Side-chain substitutions in an antibody against a cold-shock protein

The target is a cold-shock protein from Microvirga: MMTDKVKSYDEAEGFGFIQPDDAGQDVFVNAIAVERAGLSDLVAGQMASFDTFIDRRSGMIAIHDVEAA

The starting antibody Fv, numbered sequentially along each chain, is: VH: QVQLQQSGAELVKPGASVKLSCKASGYTFTYYTMHWVKQRPGQGLEWIGEIMIVLGIINYNQIFEGKATLTVDKSSTTAYLQLSSLTSEDSAVYYCARDDGYIYAMDYWGQGTSVTVSS VL: DIVMTQSPSSLTVTAGEKVTMTCKSSQSLFDSSLNKNQLTWYQQIPGQPPKLLIYWASTRYSGVPDRFTGSGSGTDFTLTISSVQAEDLAVYYCQNTLTTTLTFGVGTKLELK

Co-folded model of the target and the binder:
Amino acid sequence: MMTDKVKSYDEAEGFGFIQPDDAGQDVFVNAIAVERAGLSDLVAGQMASFDTFIDRRSGMIAIHDVEAA
Amino acid sequence: QVQLQQSGAELVKPGASVKLSCKASGYTFTYYTMHWVKQRPGQGLEWIGEIMIVLGIINYNQIFEGKATLTVDKSSTTAYLQLSSLTSEDSAVYYCARDDGYIYAMDYWGQGTSVTVSS
Amino acid sequence: DIVMTQSPSSLTVTAGEKVTMTCKSSQSLFDSSLNKNQLTWYQQIPGQPPKLLIYWASTRYSGVPDRFTGSGSGTDFTLTISSVQAEDLAVYYCQNTLTTTLTFGVGTKLELK
């Protein structure tokens, strides 16, 4: 797992982004991954630990598993 | 309880258009992707396309580009499939189905809407 | 597009028999970013919509009886029913879920004698 800072999370729409340490692309967070981790939301600036994959429908790097750090 | 309630059967003339609806309930609509799948009588399944609702990303099977248009109305939690320039080849049952970005599988399906194109 | 080839096209068996059906893809369905094979199985009972049976090649969906087993990797996948029951009479479809264009196999029809 990697650990990085939550950039944003829109609880109402159920998505967010994590900003990687390097100047790489933001990591997409969907509410399903957050709920499967037993969390209700994420907060901007919060540290999270996560694994990533490539989402075929958007082409984005997305989280698969996430934990609050 | 997750439910996808599709609109009723359609009897339409060649050359017309039809707009089918899929009303979602029992879950948060924007969290999931909605798919549409075609099945002609006695035939297999054919993927039409998907809409990733939260980001508004739409992917079509190329054979349905120009034929099918996918839209959603977030306020009514309803997905739509519009079919244009109907021919007898469009006579089929059309399913909506949701998936999430985690398992990438269509875990709940609507009951299907029968479209019959008659001359 | 990834072509999904299912065999046999139909099977006729006696209740209680073990059934094996295959699904082959024209390209590997292994998703190295997720470390999963993106192959899904659906069951369609006549007159009903399809139902999710197995995802990631071998993970049973919630509520699916343990007599259903998915296996295989890469391009070669198998669905096994260890002891066929009357309610298992259906068409079984495999599906590529790796690429942007999703593709189904043509199905394997399971019938009882």

All structures here are predictions, and every binding outcome is computed from them rather than measured.

The first variant carries heavy-chain Met52Tyr, in CDR-H2, and is predicted to outperform the starting design. Methionine packs against target Phe28 and Arg57, while tyrosine keeps only Arg57. Heavy-chain Asp99 switches its salt bridge from target Arg57 to Arg56, and contacts with target Glu13 disappear. An aromatic ring may suit arginine's flat, charged end, though the contacts alone do not explain the gain. This variant becomes the template, the best design so far, on which further substitutions are made.

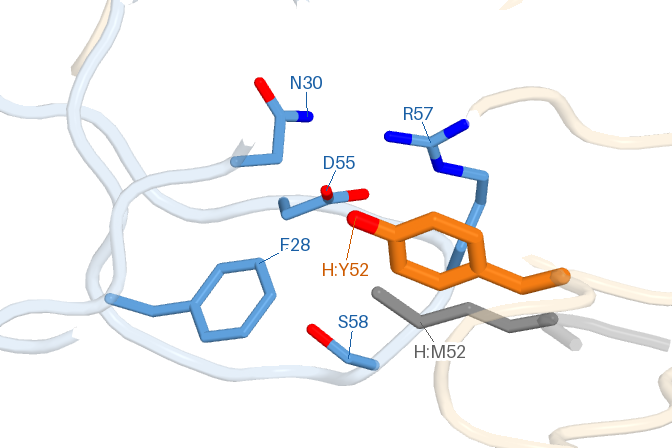
Heavy-chain Met52Tyr near target Phe28, Asn30 and Arg57, with the old side chain gray, the new one orange and target residues blue. The close-ups each come from a single predicted structure, whose polar contacts are dashed; a bond that most other predictions lack is treated as absent in the text.

Against the target, the form with heavy-chain Thr33Trp and Ile57Tyr and light-chain Thr100Trp is predicted to perform far worse than the template. Tyr57 adds target Met60 to the existing contact with Ser58. However, Trp33 lacks threonine's hydrogen bond to target Arg57, and Trp100 loses a backbone hydrogen bond to target Arg56, which also loses its salt bridges to heavy-chain Glu50 and Asp99. The large rings may disrupt the polar contacts around these arginines. None is kept.

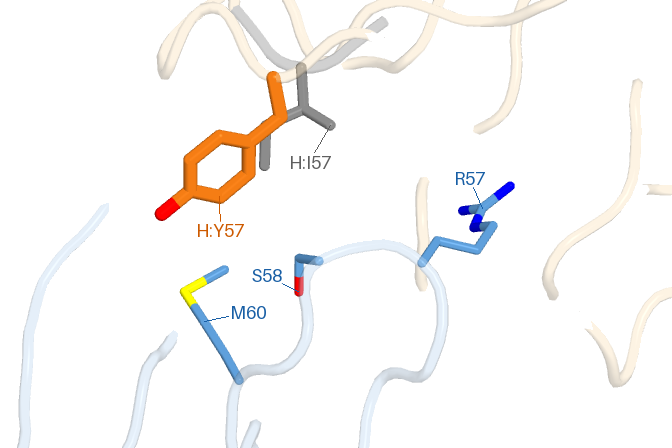
Heavy-chain Ile57Tyr with target Arg57, Ser58 and Met60.

If heavy-chain His35Tyr, Ile103Glu and Tyr104Leu go in together, the template is expected to be outperformed. The substituted residues show little reason why. Position 35 only grazes target Arg56 before and after, position 103 has no lasting contact, and Leu104 loosens the packing on target Phe53 and Arg57. The gain may be indirect, since heavy-chain Tyr52 now hydrogen bonds to target Asn30 and heavy-chain Asp99 returns to target Arg57. All three enter the template, with no way to divide the credit.

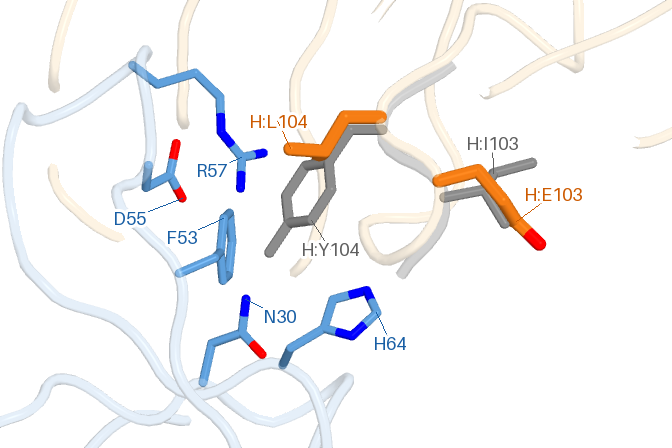
Heavy-chain Tyr104Leu and Ile103Glu with target Phe53, Asp55 and Arg57.

With light-chain Leu102Arg, in CDR-L3, the binder is predicted to underperform the template. Leucine packs on target Arg56, whereas arginine only brushes Arg56 and Arg57. Although contacts form elsewhere, Arg56 loses its salt bridge to heavy-chain Glu50 and its hydrogen bond to light-chain Thr100. A positive charge beside two target arginines probably repels them, and leucine stays.

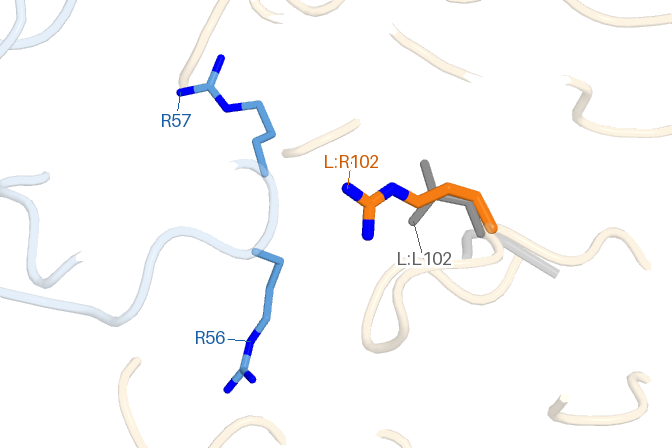
Light-chain Leu102Arg with target Arg56 and Arg57.

The heavy-chain Tyr52Met form, a reversion, binds less well than the template in the prediction. Tyrosine hydrogen bonds to target Asn30 and packs on Arg57; methionine makes only glancing contacts with target Phe28, Asp55, Arg57 and Ser58. This single substitution confirms the computed preference for tyrosine in a second background, plausibly because it offers both a ring and a hydroxyl. Tyr52 remains.

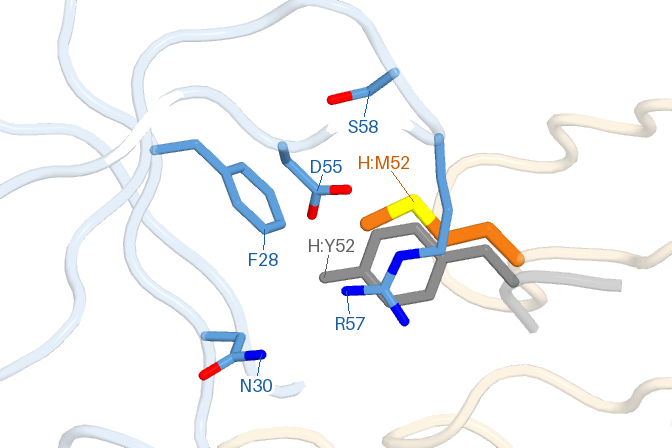
Heavy-chain Tyr52Met with target Phe28, Asn30, Asp55, Arg57 and Ser58.

If heavy-chain Thr33Asn, Tyr52Leu and Ile57Val are introduced, the template is expected to be much the better binder. Asn33 loses the hydrogen bond and packing on target Arg57. Leu52 packs on target Arg57 and Ser58 but cannot hydrogen bond to Asn30, and the shorter Val57 gives up its own contact with Ser58. Heavy-chain Glu50 and light-chain Thr100 also release target Arg56. New contacts with target Glu13 apparently cannot compensate, and the template stands.

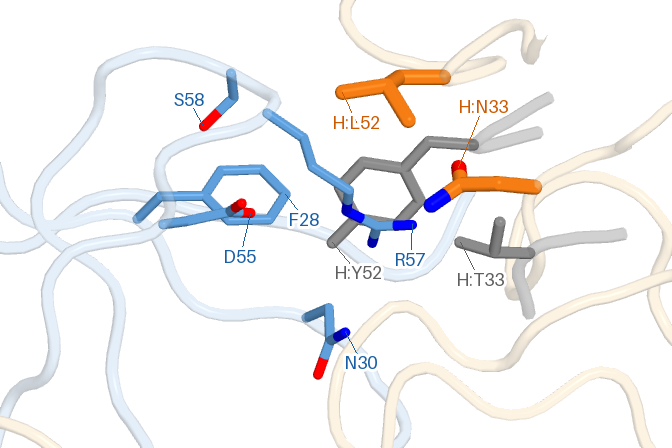
Heavy-chain Tyr52Leu and Thr33Asn with target Asn30, Arg57 and Ser58.

With heavy-chain Tyr31His, in CDR-H1, the binder is predicted to perform much like the template. Tyrosine packs against Ala31, Ile32 and Glu35 on a target helix. Histidine keeps the first two contacts and hydrogen bonds to Glu35 instead. Either ring seems able to cover this patch, and without a clear gain tyrosine is retained.

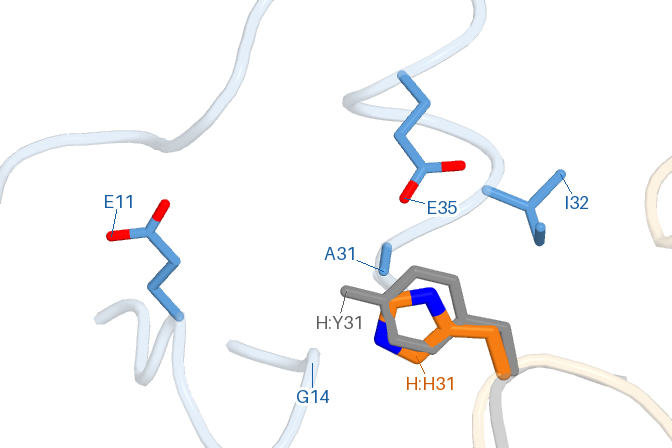
Heavy-chain Tyr31His with target Ala31, Ile32 and Glu35.

The form combining heavy-chain Tyr52Met and Glu103Ile with light-chain Asp31Ser performs worse than the template in the model. Met52 packs on target Phe28 in place of tyrosine's contacts with Asn30 and Arg57. Ile103 just reaches target Arg36, and light-chain position 31 has no stable contact with either side chain. Since Tyr52Met is unfavorable alone, it could account for the decline, so we learn little about the other two. All three are discarded.

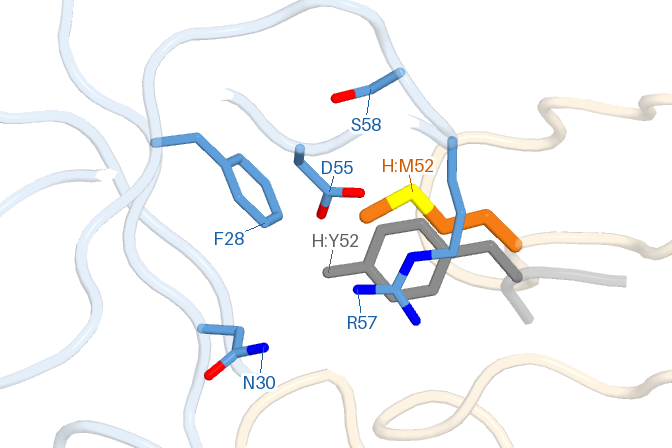
Heavy-chain Tyr52Met with target Phe28, Asn30 and Arg57.

If heavy-chain Leu55Phe and Leu104Pro are combined with light-chain Thr97Tyr, the template is expected to remain the better binder. Phe55 extends leucine's contact with target Phe28 to Phe15 and Met60, and Tyr97 packs on target Arg56, which threonine hardly reaches. But Pro104 loses contact with the target, heavy-chain Tyr52 loses its hydrogen bond to target Asn30, and heavy-chain Asp99 loses its salt bridge to target Arg57. The extra packing may not repay these polar losses, and the template is unchanged.

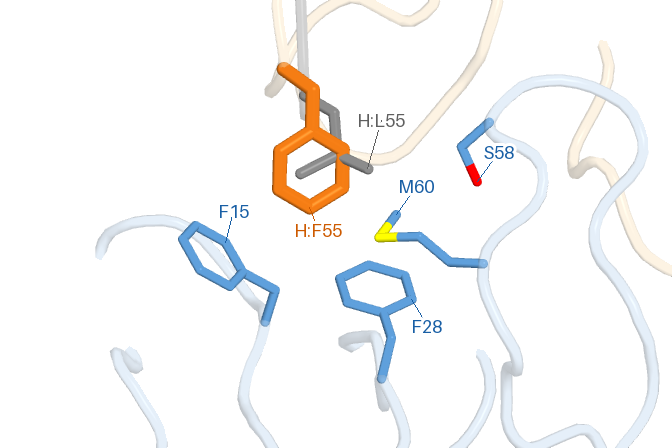
Heavy-chain Leu55Phe with target Phe15, Phe28 and Met60.

With heavy-chain Tyr32Lys and Leu104Pro and light-chain Thr99Ser, the binder is predicted to underperform the template. Lys32 still packs on target Ile32, and Ser99 grazes target Arg56 as threonine does. Pro104 trades faint contacts with target Phe53 and Arg57 for one with Arg56, while light-chain Thr100 loses its backbone hydrogen bond to that residue. Proline may constrain CDR-H3 unhelpfully, but neither variant containing it tests it alone. These substitutions are dropped.

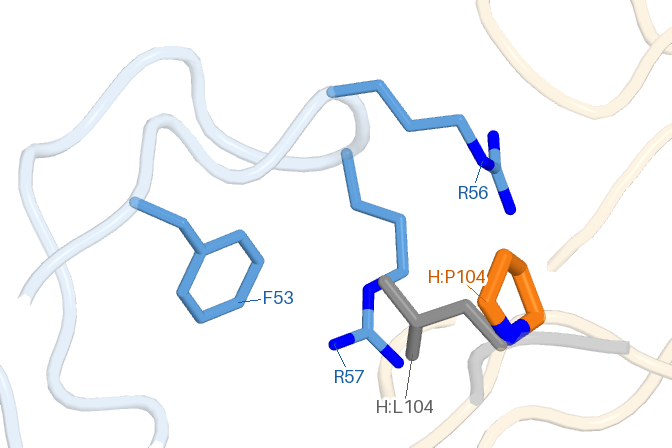
Heavy-chain Leu104Pro with target Phe53, Arg56 and Arg57.

Against the target, the heavy-chain Thr30Arg, Gly101Tyr and Leu104Tyr form is predicted to perform better than the template. Arg30 hydrogen bonds to the backbone of target Ala12, where threonine has no lasting contact. In CDR-H3, Gly101 only skims target Ile32, but Tyr101 packs on target Asn30, Ile32 and Phe53, bonds to Arg57 through its own backbone, and hydrogen bonds to the backbone of Ile63.

The restored Tyr104 replaces leucine's faint contacts with packing on target Arg56 and Arg57 and hydrogen bonds to Asp55 and the Arg56 backbone. Heavy-chain Tyr31 also gains hydrogen bonds to target Asn30 and Glu35. Tyrosine probably suits this mixed surface because it can pack and hydrogen bond at once. All three substitutions join the template.

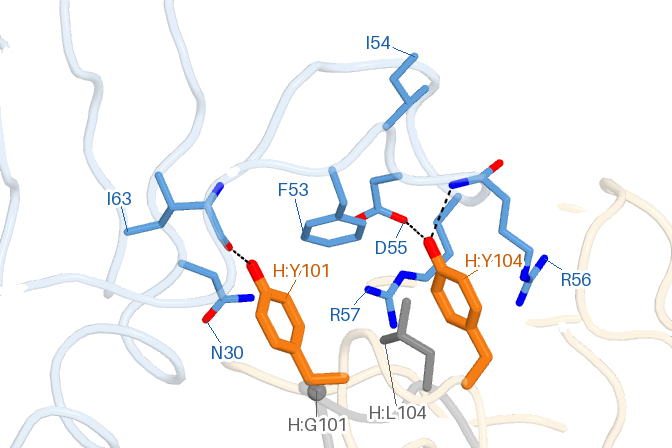
Heavy-chain Gly101Tyr and Leu104Tyr with target Asn30, Phe53, Asp55, Arg56, Arg57 and Ile63.

If heavy-chain Glu50Leu, in CDR-H2, goes ahead, the template is expected to be by far the better binder. Glutamate forms a salt bridge with target Arg56, while leucine makes no sustained contact. Light-chain Thr100 and Leu102 also lose Arg56, and heavy-chain Asn59 loses its hydrogen bond to the target Arg57 backbone. That one substitution undoes so much suggests that the charge pair positions this target loop for its other partners. Glu50 stays.

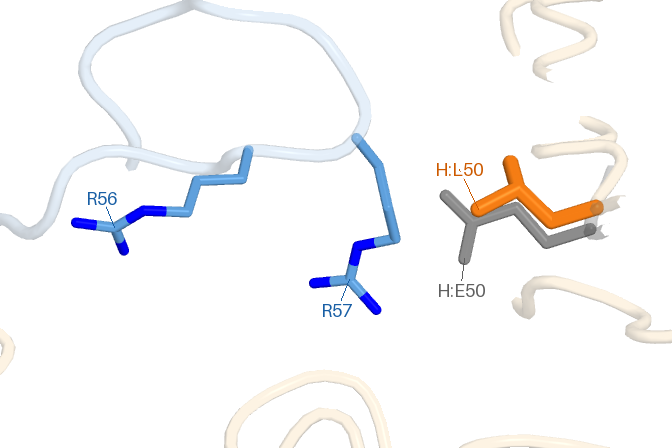
Heavy-chain Glu50Leu with target Arg56 and Arg57.

With heavy-chain Tyr101Gly, the binder is predicted to fall short of the template. Tyrosine's packing and hydrogen bonds give way to marginal contacts with target Ile32 and Arg36, and heavy-chain Tyr31 loses its hydrogen bonds to target Asn30 and Glu35. This reversion isolates Tyr101 as a contributor, probably one that both fills space and steadies a neighboring loop. It is retained.

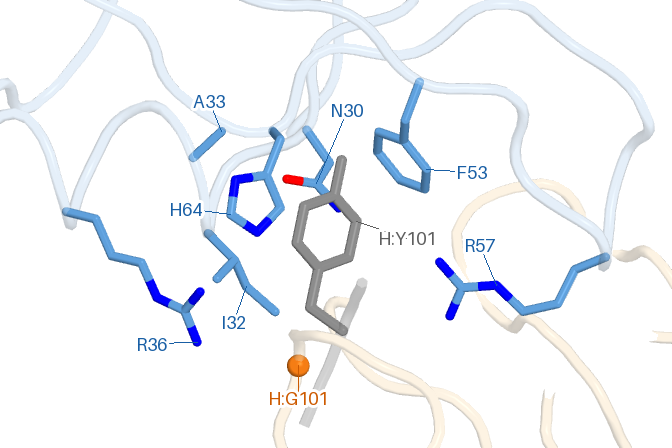
Heavy-chain Tyr101Gly with target Asn30, Ile32, Arg36, Phe53 and Arg57.

The form with heavy-chain Tyr52Ile and Leu55Pro and light-chain Leu34Phe performs far worse than the template in the prediction. Ile52 keeps the packing on target Arg57 but lacks the hydrogen bond to Asn30, and Pro55 no longer reaches target Phe28. Phe34 touches target Phe53 and His64 just as leucine does. Heavy-chain Tyr31 again loses its hydrogen bonds. The two CDR-H2 substitutions are the likelier causes, and nothing is carried forward.

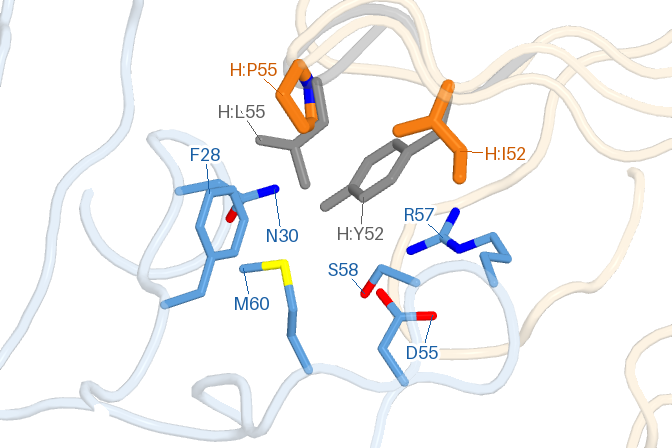
Heavy-chain Tyr52Ile and Leu55Pro with target Phe28, Asn30, Arg57 and Met60.

If heavy-chain Tyr52Glu is joined by light-chain Thr100Glu and Leu102Tyr, the template is expected to be much the stronger binder. Neither glutamate holds a contact, so position 52 loses target Asn30 and Arg57, and position 100 loses target Arg56. Tyr102 only brushes the arginines, where leucine packs on Arg56. Complementary charge evidently is not enough without suitable geometry, and the template is kept.

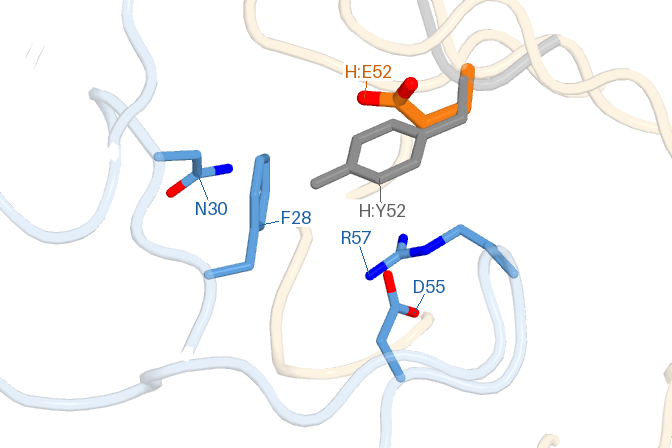
Heavy-chain Tyr52Glu with target Phe28, Asn30, Asp55 and Arg57.

The best design overall is therefore the template reached with heavy-chain Thr30Arg, Gly101Tyr and Leu104Tyr. It is predicted, with a confidently modelled interface, to bind far better than the start, from which it differs by heavy-chain Thr30Arg, His35Tyr, Met52Tyr, Gly101Tyr and Ile103Glu.

Its sequence is: VH: QVQLQQSGAELVKPGASVKLSCKASGYTFRYYTMYWVKQRPGQGLEWIGEIYIVLGIINYNQIFEGKATLTVDKSSTTAYLQLSSLTSEDSAVYYCARDDYYEYAMDYWGQGTSVTVSS VL: DIVMTQSPSSLTVTAGEKVTMTCKSSQSLFDSSLNKNQLTWYQQIPGQPPKLLIYWASTRYSGVPDRFTGSGSGTDFTLTISSVQAEDLAVYYCQNTLTTTLTFGVGTKLELK

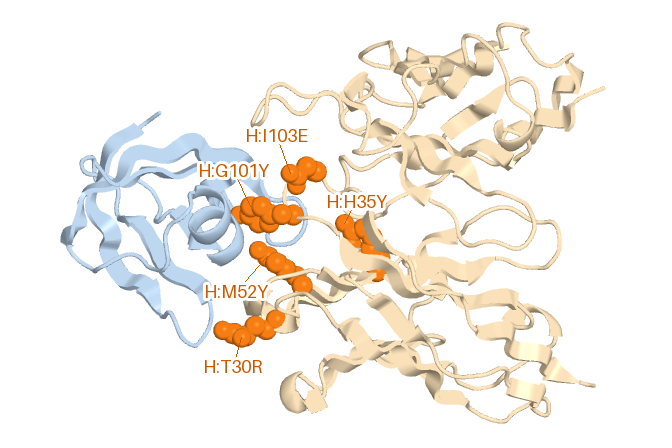
The final complex, with the target pale blue, the binder pale orange and side chains that differ from the start as orange spheres.

The predictions favor a binder built around the target loop bearing Arg56 and Arg57. Arg56 is best served by an acidic side chain at heavy-chain 50, supported by heavy-chain Tyr35, the backbone of light-chain Thr100 and uncharged packing from light-chain Leu102. Arg57 takes a salt bridge from heavy-chain Asp99 and hydrogen bonds from heavy-chain Thr33 and Asn59, while heavy-chain Tyr104 lies against both arginines.

Around this loop, the models favor side chains that combine packing with hydrogen bonding. The clearest cases are tyrosines at heavy-chain 52 and 101, which meet target Asn30 and Arg57, with Tyr101 also covering target Ile32 and Phe53. Heavy-chain 31 accepts tyrosine or histidine against the target helix. Leucines at heavy-chain 55 and light-chain 34 cover target Phe28 and Phe53, respectively. Heavy-chain Glu103 pairs with target Arg36 in the final model, although its contribution, like those of heavy-chain Arg30, Tyr35 and Tyr104, is never isolated.

The predictions argue against removing the charge at heavy-chain 50, placing a positive charge at light-chain 102, or giving up the tyrosines at heavy-chain 52 and 101. More tentatively, because these come only in combinations, they disfavor proline at heavy-chain 55 or 104, and bulky rings or extra acids that displace the existing partners of the two target arginines.